Binder substitutions against a Pedobacter peptidase M16 protein

The target is a peptidase M16 C-terminal domain-containing protein from Pedobacter.

Target sequence: MKEPVSFKLKNGLTVVVAQNVGLGKIYSRLTIENQTDDSQKVAAQILENFLNSKATKFNEGMLENGKPVARVSMTFNEANAATTINAFEQTLSFVSSSFINPEITKEAFDEMKSTYTGNKADLASITIKDLQDFYHKNFKASDAYITIAGDITPSTAKLITNRVFGDWKTETAL

Starting minibinder: DDLERMLEPFKDYNVEDFDDLYEIVQFFFKSVSKFSKSSKSSKSSSERRLEEVLYIKELLKLLSK

The predicted pose of the binder on its target:
Amino acid sequence: MKEPVSFKLKNGLTVVVAQNVGLGKIYSRLTIENQTDDSQKVAAQILENFLNSKATKFNEGMLENGKPVARVSMTFNEANAATTINAFEQTLSFVSSSFINPEITKEAFDEMKSTYTGNKADLASITIKDLQDFYHKNFKASDAYITIAGDITPSTAKLITNRVFGDWKTETAL
Amino acid sequence: DDLERMLEPFKDYNVEDFDDLYEIVQFFFKSVSKFSKSSKSSKSSSERRLEEVLYIKELLKLLSK
């Protein structure tokens, strides 16, 4: 009976892998263990709307011969992915680029605000700096873990997670 | 056994259909989150992570049958 394998990347990201051969699929859940105070609630909602929009477009494009090979959903602090074996690294790369180094330009910020469905007075008080501060406070690899279950060996999972998440900076120069 | 009872509502789903399979897995991810939150004070972070991955592993074993 193989037990789950746990390891930590140099950036502090915890990875837990449970191999299960059978369906030819891999399920992953990336969780950022942080707490958002009330002052960042609007920023978190705007970010979540943006991430949902990106996930929807990614899912629409993840087809092989007309059949889905991946499905991602994201909140502001959680990403869930189901993939075939062959789509696993590409899908985790999408998750990485979505959470770790989103480019928050003025144009992207204005688009994020246009998708916000909550109180517009609260929206008017949010700046691009508020989103950048939210990211710097809440998106750190040392506060995160990813659980991986499915048709993948721990050694392959280690190789892929190092490749995909290894550049995620968790501790800036203090 | 408890996983088999929780899977009963999904017995008509086709696990080869990726949308059906994804819906099942998402339901069980949400269930794990609820358990972790309700017992958070009595368990370490690493214990919760291990329980989560073992729970999903058992789900995948049942779906492979």

All structures and binding outcomes here are computed predictions, and none has been measured.

The first mutant, L21F, gives a large predicted gain. In the binder's second helix, Leu21 lies against target Lys25, and phenylalanine keeps that contact while also reaching Ala82. The broader ring probably covers this part of the target's sheet more fully. This mutant becomes the template.

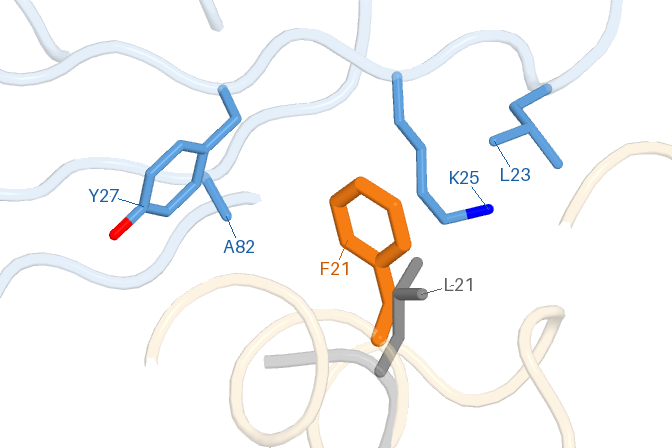
L21F near target Leu23, Lys25, Tyr27 and Ala82, with the old side chain gray, the new one orange and target residues blue. Here and below, any dashes link polar atoms that lie close in one sampled model; the text counts only contacts that most of the models share.

Combining F21Y, Q26Y and V53Y leaves predicted binding about the same. Tyr21 adds contact with target Tyr27, and Tyr26 trades a hydrogen bond to that residue for packing against it and Asn80. In the third helix, Tyr53 loses valine's contacts with target Thr147 and Ala149. Gains and losses may cancel, and the template stays.

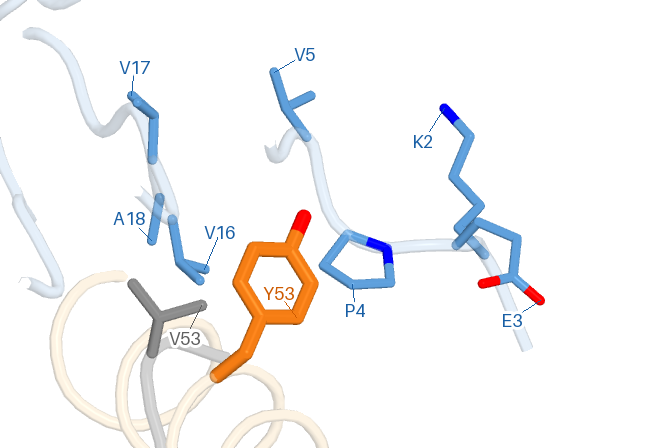
V53Y near target Pro4, Val16 and Ala18.

L50Y with K57Q is predicted to strengthen binding. Tyr50 rests on target Pro4, as leucine did. Gln57 gives up a salt bridge to target Glu3 but touches Met1 and hydrogen-bonds to the backbone of Lys2 as well as Gln19. An amide suits exposed backbone because it can both donate and accept hydrogen bonds, though either substitution could be responsible. Both enter the template.

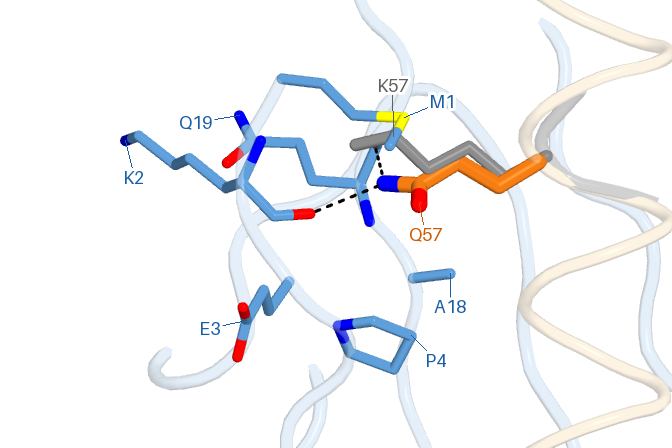
K57Q near target Met1, Lys2, Glu3, Ala18 and Gln19.

K61E makes no appreciable difference to the modelled interface. Lys61 only grazes target Met1 and Asn20, whereas glutamate packs against the former and hydrogen-bonds to the latter. These peripheral contacts seem to be worth little, and Lys61 stays.

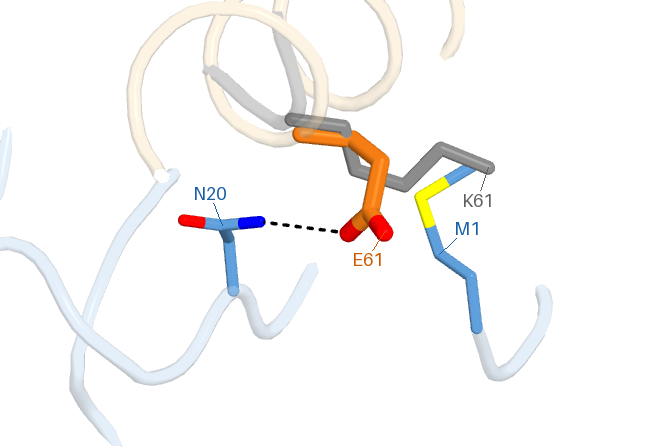
K61E beside target Met1 and Asn20.

Together, E16N, F18R and F21M are predicted to destabilize the complex. Asn16 loses the loop's salt bridge to target Lys25. Phe18 had covered target Lys25, Val69, Ala70 and Ala82 through Thr84, but the binder shifts, leaving Arg18 against Leu63 and Pro68, and Met21 against Pro68. Replacing both rings with flexible chains plausibly unseats this end of the helix. The template is retained.

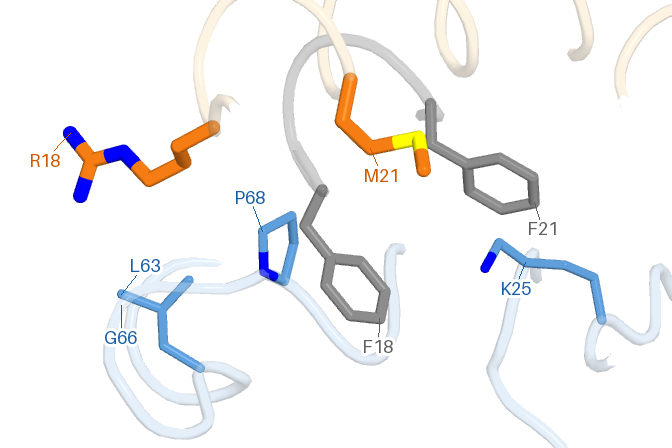
F18R and F21M, with the old binder laid onto the new pose, near target Lys25, Leu63 and Pro68.

V25W, E52S and E58W bring a large predicted loss. In the template, Val25 meets target Tyr27, Glu52 pairs with Arg29, and Glu58 touches Met1. The mutant cannot be placed reliably on the target, so its contacts offer no explanation. Crowding by tryptophan at position 25 is one possibility, and none of the three is kept.

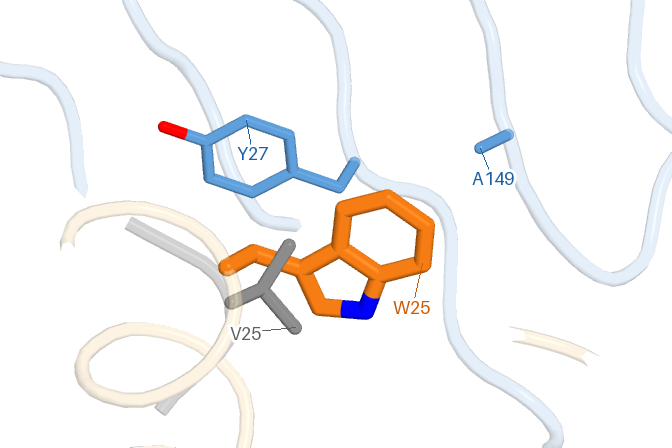
V25W near target Tyr27 and Ala149.

With S45K alone, the modelled interface deteriorates. Ser45, in the third helix, hydrogen-bonds to target Glu33 and sits against Tyr145. Lysine makes a salt bridge to Glu33 but leaves Tyr145, while binder Arg49 loses its contacts with target Thr31 and Thr147. The new charge pair apparently does not repay that disturbance, so serine stays.

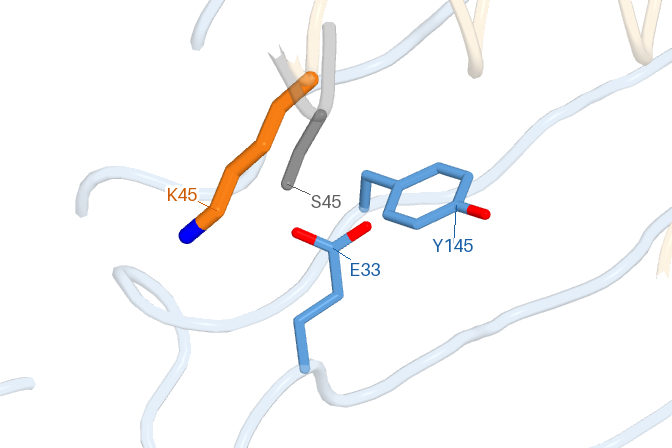
S45K beside target Glu33 and Tyr145.

The mutant carrying F18I, S45M and L63F is predicted to bind about as well as the template. Ile18 preserves phenylalanine's contacts and adds target Pro68, suggesting that this patch accepts a nonaromatic hydrophobe. Met45 packs against target Glu33 and Tyr145 without serine's hydrogen bond, and position 63 still only brushes target Leu23. Nothing is carried forward.

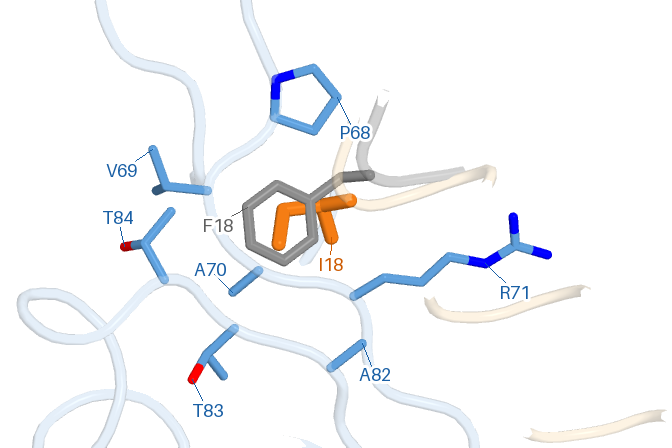
F18I among target Pro68, Val69, Ala70, Ala82, Thr83 and Thr84.

F18Y, D19Y and L60F are predicted to weaken binding greatly. Tyr18 hydrogen-bonds to the backbone of target Arg71 and Ala82 but loses Lys25, Val69, Thr83 and Thr84. Tyr19 forfeits aspartate's salt bridge to target Arg71, and Phe60 leaves Leu23 while gaining Tyr27 and Gly150. The hydroxyl may pull ring 18 out of its seat, but the effects cannot be separated. The template stands.

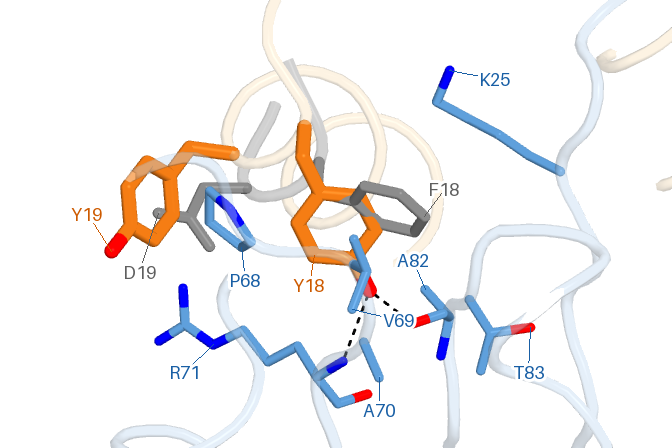
F18Y and D19Y near target Lys25, Pro68, Arg71 and Ala82.

Pairing E16K with F18W also produces a large predicted loss. Trp18 retains phenylalanine's partners, but Lys16 has no lasting contact and puts a positive charge where glutamate paired with target Lys25. That bridge also disappears in the F18I mutant without net cost, so charge repulsion or tryptophan's bulk may matter more than its absence. Neither substitution is adopted.

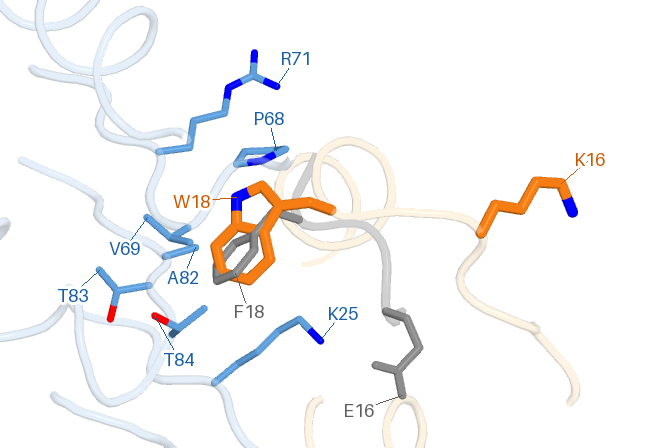
F18W and E16K near target Lys25, Pro68, Arg71 and Ala82.

Predicted binding weakens with V15I, F21Y and L54I. Ile15 loses the loop's backbone hydrogen bond to target Lys25, Tyr21 lets go of Tyr27 and Ala82, and Ile54 stays on Pro4. Tyr21 held both those contacts in the earlier, neutral mutant, so its fit may depend on its neighbours. The template is unchanged.

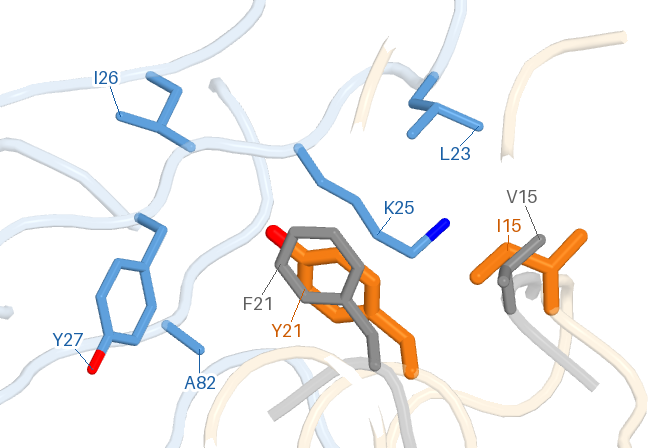
F21Y and V15I near target Leu23, Lys25, Tyr27 and Ala82.

I56L is predicted to destabilize the complex. Leucine keeps this third-helix position against target Ala149 and also reaches Tyr27, which binder Phe21 now ceases to touch. Moving the branch point may disturb how the two helices share that tyrosine. Ile56 remains.

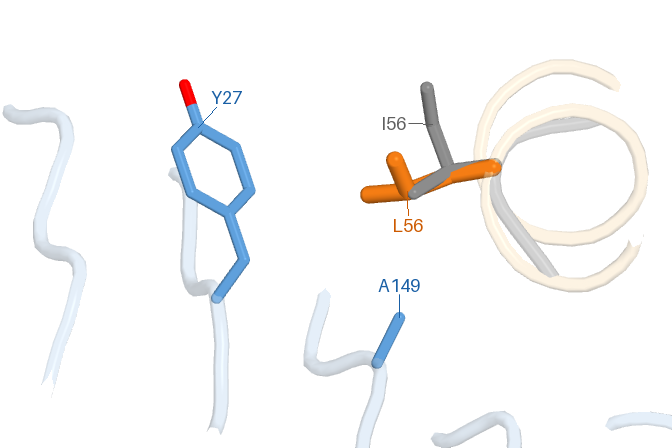
I56L beside target Tyr27 and Ala149.

V15G gives a large predicted loss. The backbone hydrogen bond to target Lys25 survives, but binder Glu16 loses its salt bridge, Phe18 leaves target Thr84, and Phe21 leaves Tyr27. Valine probably steadies the loop leading into the second helix, which glycine would make more flexible. Val15 is kept.

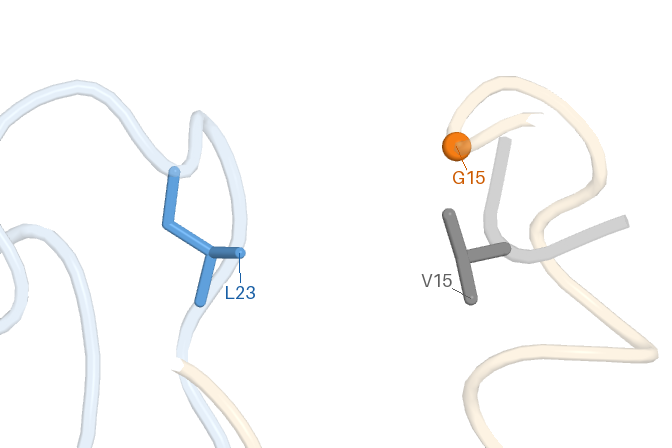
V15G near target Leu23.

With E52Q, V53G and L60I, the modelled interface improves. Gln52 gives up the salt bridge to target Arg29, Gly53 almost abandons Pro4, Val16, Ala18 and Thr147, and Ile60 keeps Asn20 and Ala149 but not Leu23. These local losses do not explain the gain. The binder may settle differently, since its Phe21 now reaches target Leu23, Glu23 pairs with Arg71, and Gln26 packs against Tyr27. All three substitutions join the template, with none individually credited.

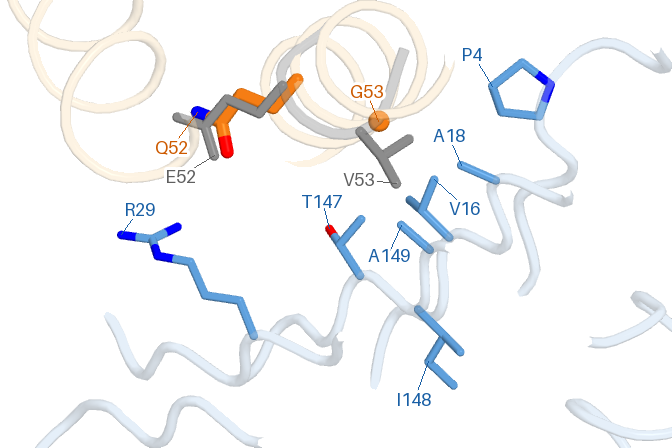
V53G and E52Q near target Pro4, Val16, Ala18, Arg29 and Thr147.

P9K, N14K and F29L are predicted to destabilize the complex severely. Loop positions 9 and 14 make no persistent target contact before or after, although they could affect the loop's shape. In the second helix, Leu29 keeps target Tyr27 and Arg29 but falls short of Thr147, which phenylalanine reaches. The template is retained.

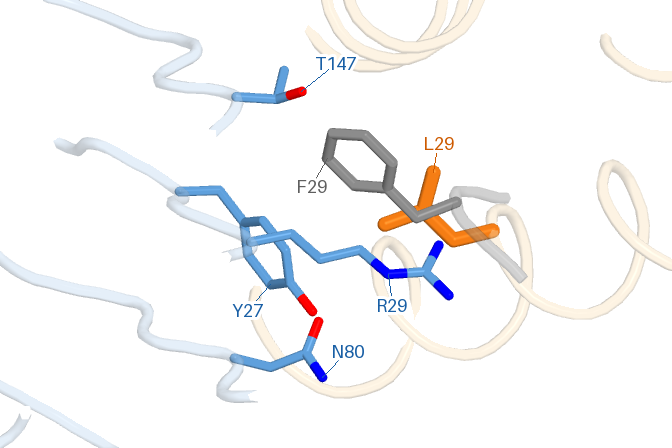
F29L near target Tyr27, Arg29, Asn80 and Thr147.

Combining F29L, S45K and I56L gives another large predicted loss. Leu29 again misses target Thr147, Lys45 leaves Tyr145 and scarcely meets Glu33, and Leu56 gains packing on Thr147 and Ala149. The latter two substitutions were each unfavorable in the previous template, so the loss cannot be assigned to Leu29 alone. None is adopted.

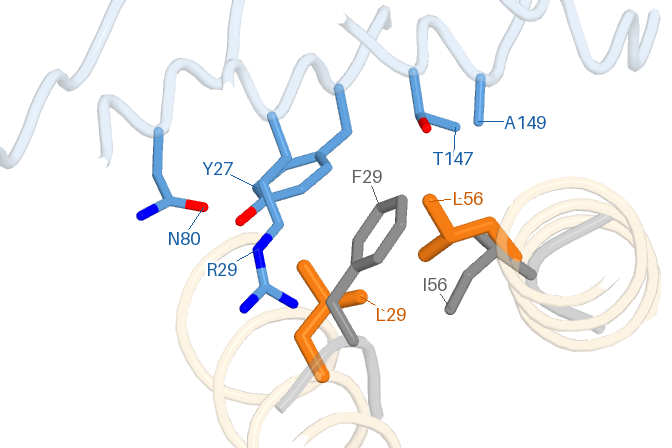
F29L and I56L near target Tyr27, Arg29, Thr147 and Ala149.

F29L with S39Q is predicted to weaken binding sharply, leaving no dependable model of the complex. Ser39 has no regular target partner in the template. Leu29 is common to these three mutants, which suggests that the ring spanning target Tyr27, Arg29 and Thr147 matters, although F29L is never tested alone. The template stays.

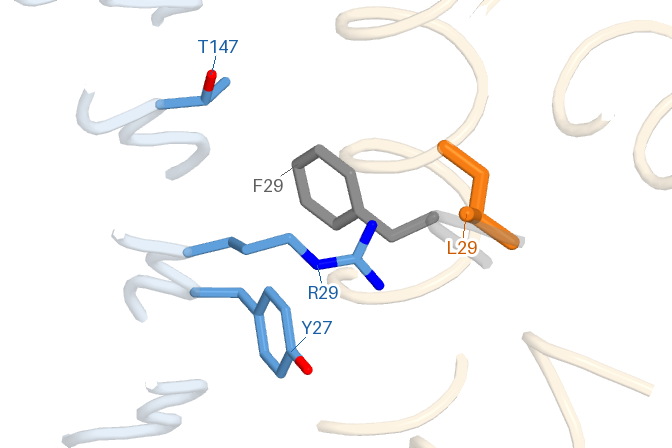
F29L near target Tyr27, Arg29 and Thr147.

With S36W, the modelled interface deteriorates greatly. Neither side chain at this second-helix position makes steady target contact, yet binder Ser33 loses its hydrogen bond to target Arg29, and Ser45 leaves Glu33 and Tyr145. The bulky indole may alter the binder's own helix packing. Ser36 is kept.

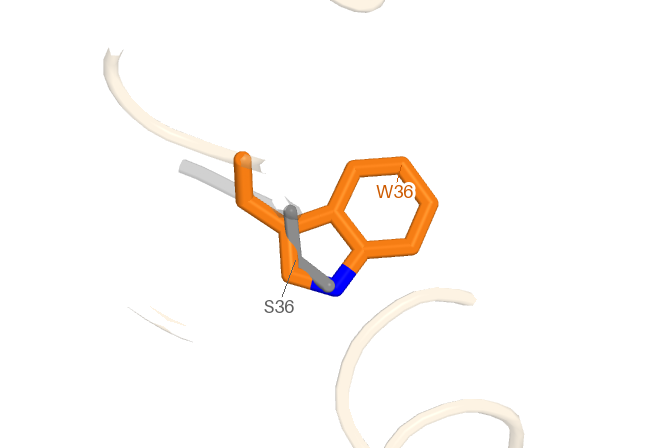
S36W, with no target residue close enough to be drawn.

The best design overall carries L21F, L50Y, E52Q, V53G, K57Q and L60I, and shows a large predicted gain over the start.

Final minibinder: DDLERMLEPFKDYNVEDFDDFYEIVQFFFKSVSKFSKSSKSSKSSSERRYEQGLYIQELIKLLSK

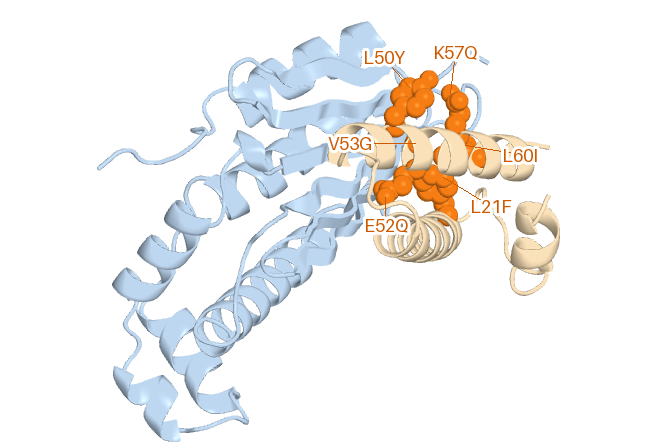
The final complex, with the target pale blue, the binder pale orange and side chains that differ from the start as orange spheres.

The predictions favor a hydrophobic second helix lying across the target's sheet. Binder position 18 suits phenylalanine, or possibly isoleucine, near target Val69 and Ala82. Position 21 favors phenylalanine against Lys25, Tyr27 and Ala82, and position 29 appears to need its ring to reach Thr147. Around this core, the best model pairs binder Glu16 with target Lys25, and Asp19 and Glu23 with Arg71, while Tyr22 and Gln26 hydrogen-bond to Ser73.

Along the third helix, the favored arrangement has binder Ser45 and Arg49 beside target Glu33, Tyr50 on Pro4, and Gln57 bonding to the backbone of Lys2 and Gln19. Glutamine at 52, glycine at 53 and isoleucine at 60 are supported only as a set. The clearest things to avoid are glycine at 15, tryptophan at 36, lysine at 45 and leucine at 56, each unfavorable alone. Combined substitutions also argue against leucine at 29 and against arginine, tyrosine or tryptophan at 18.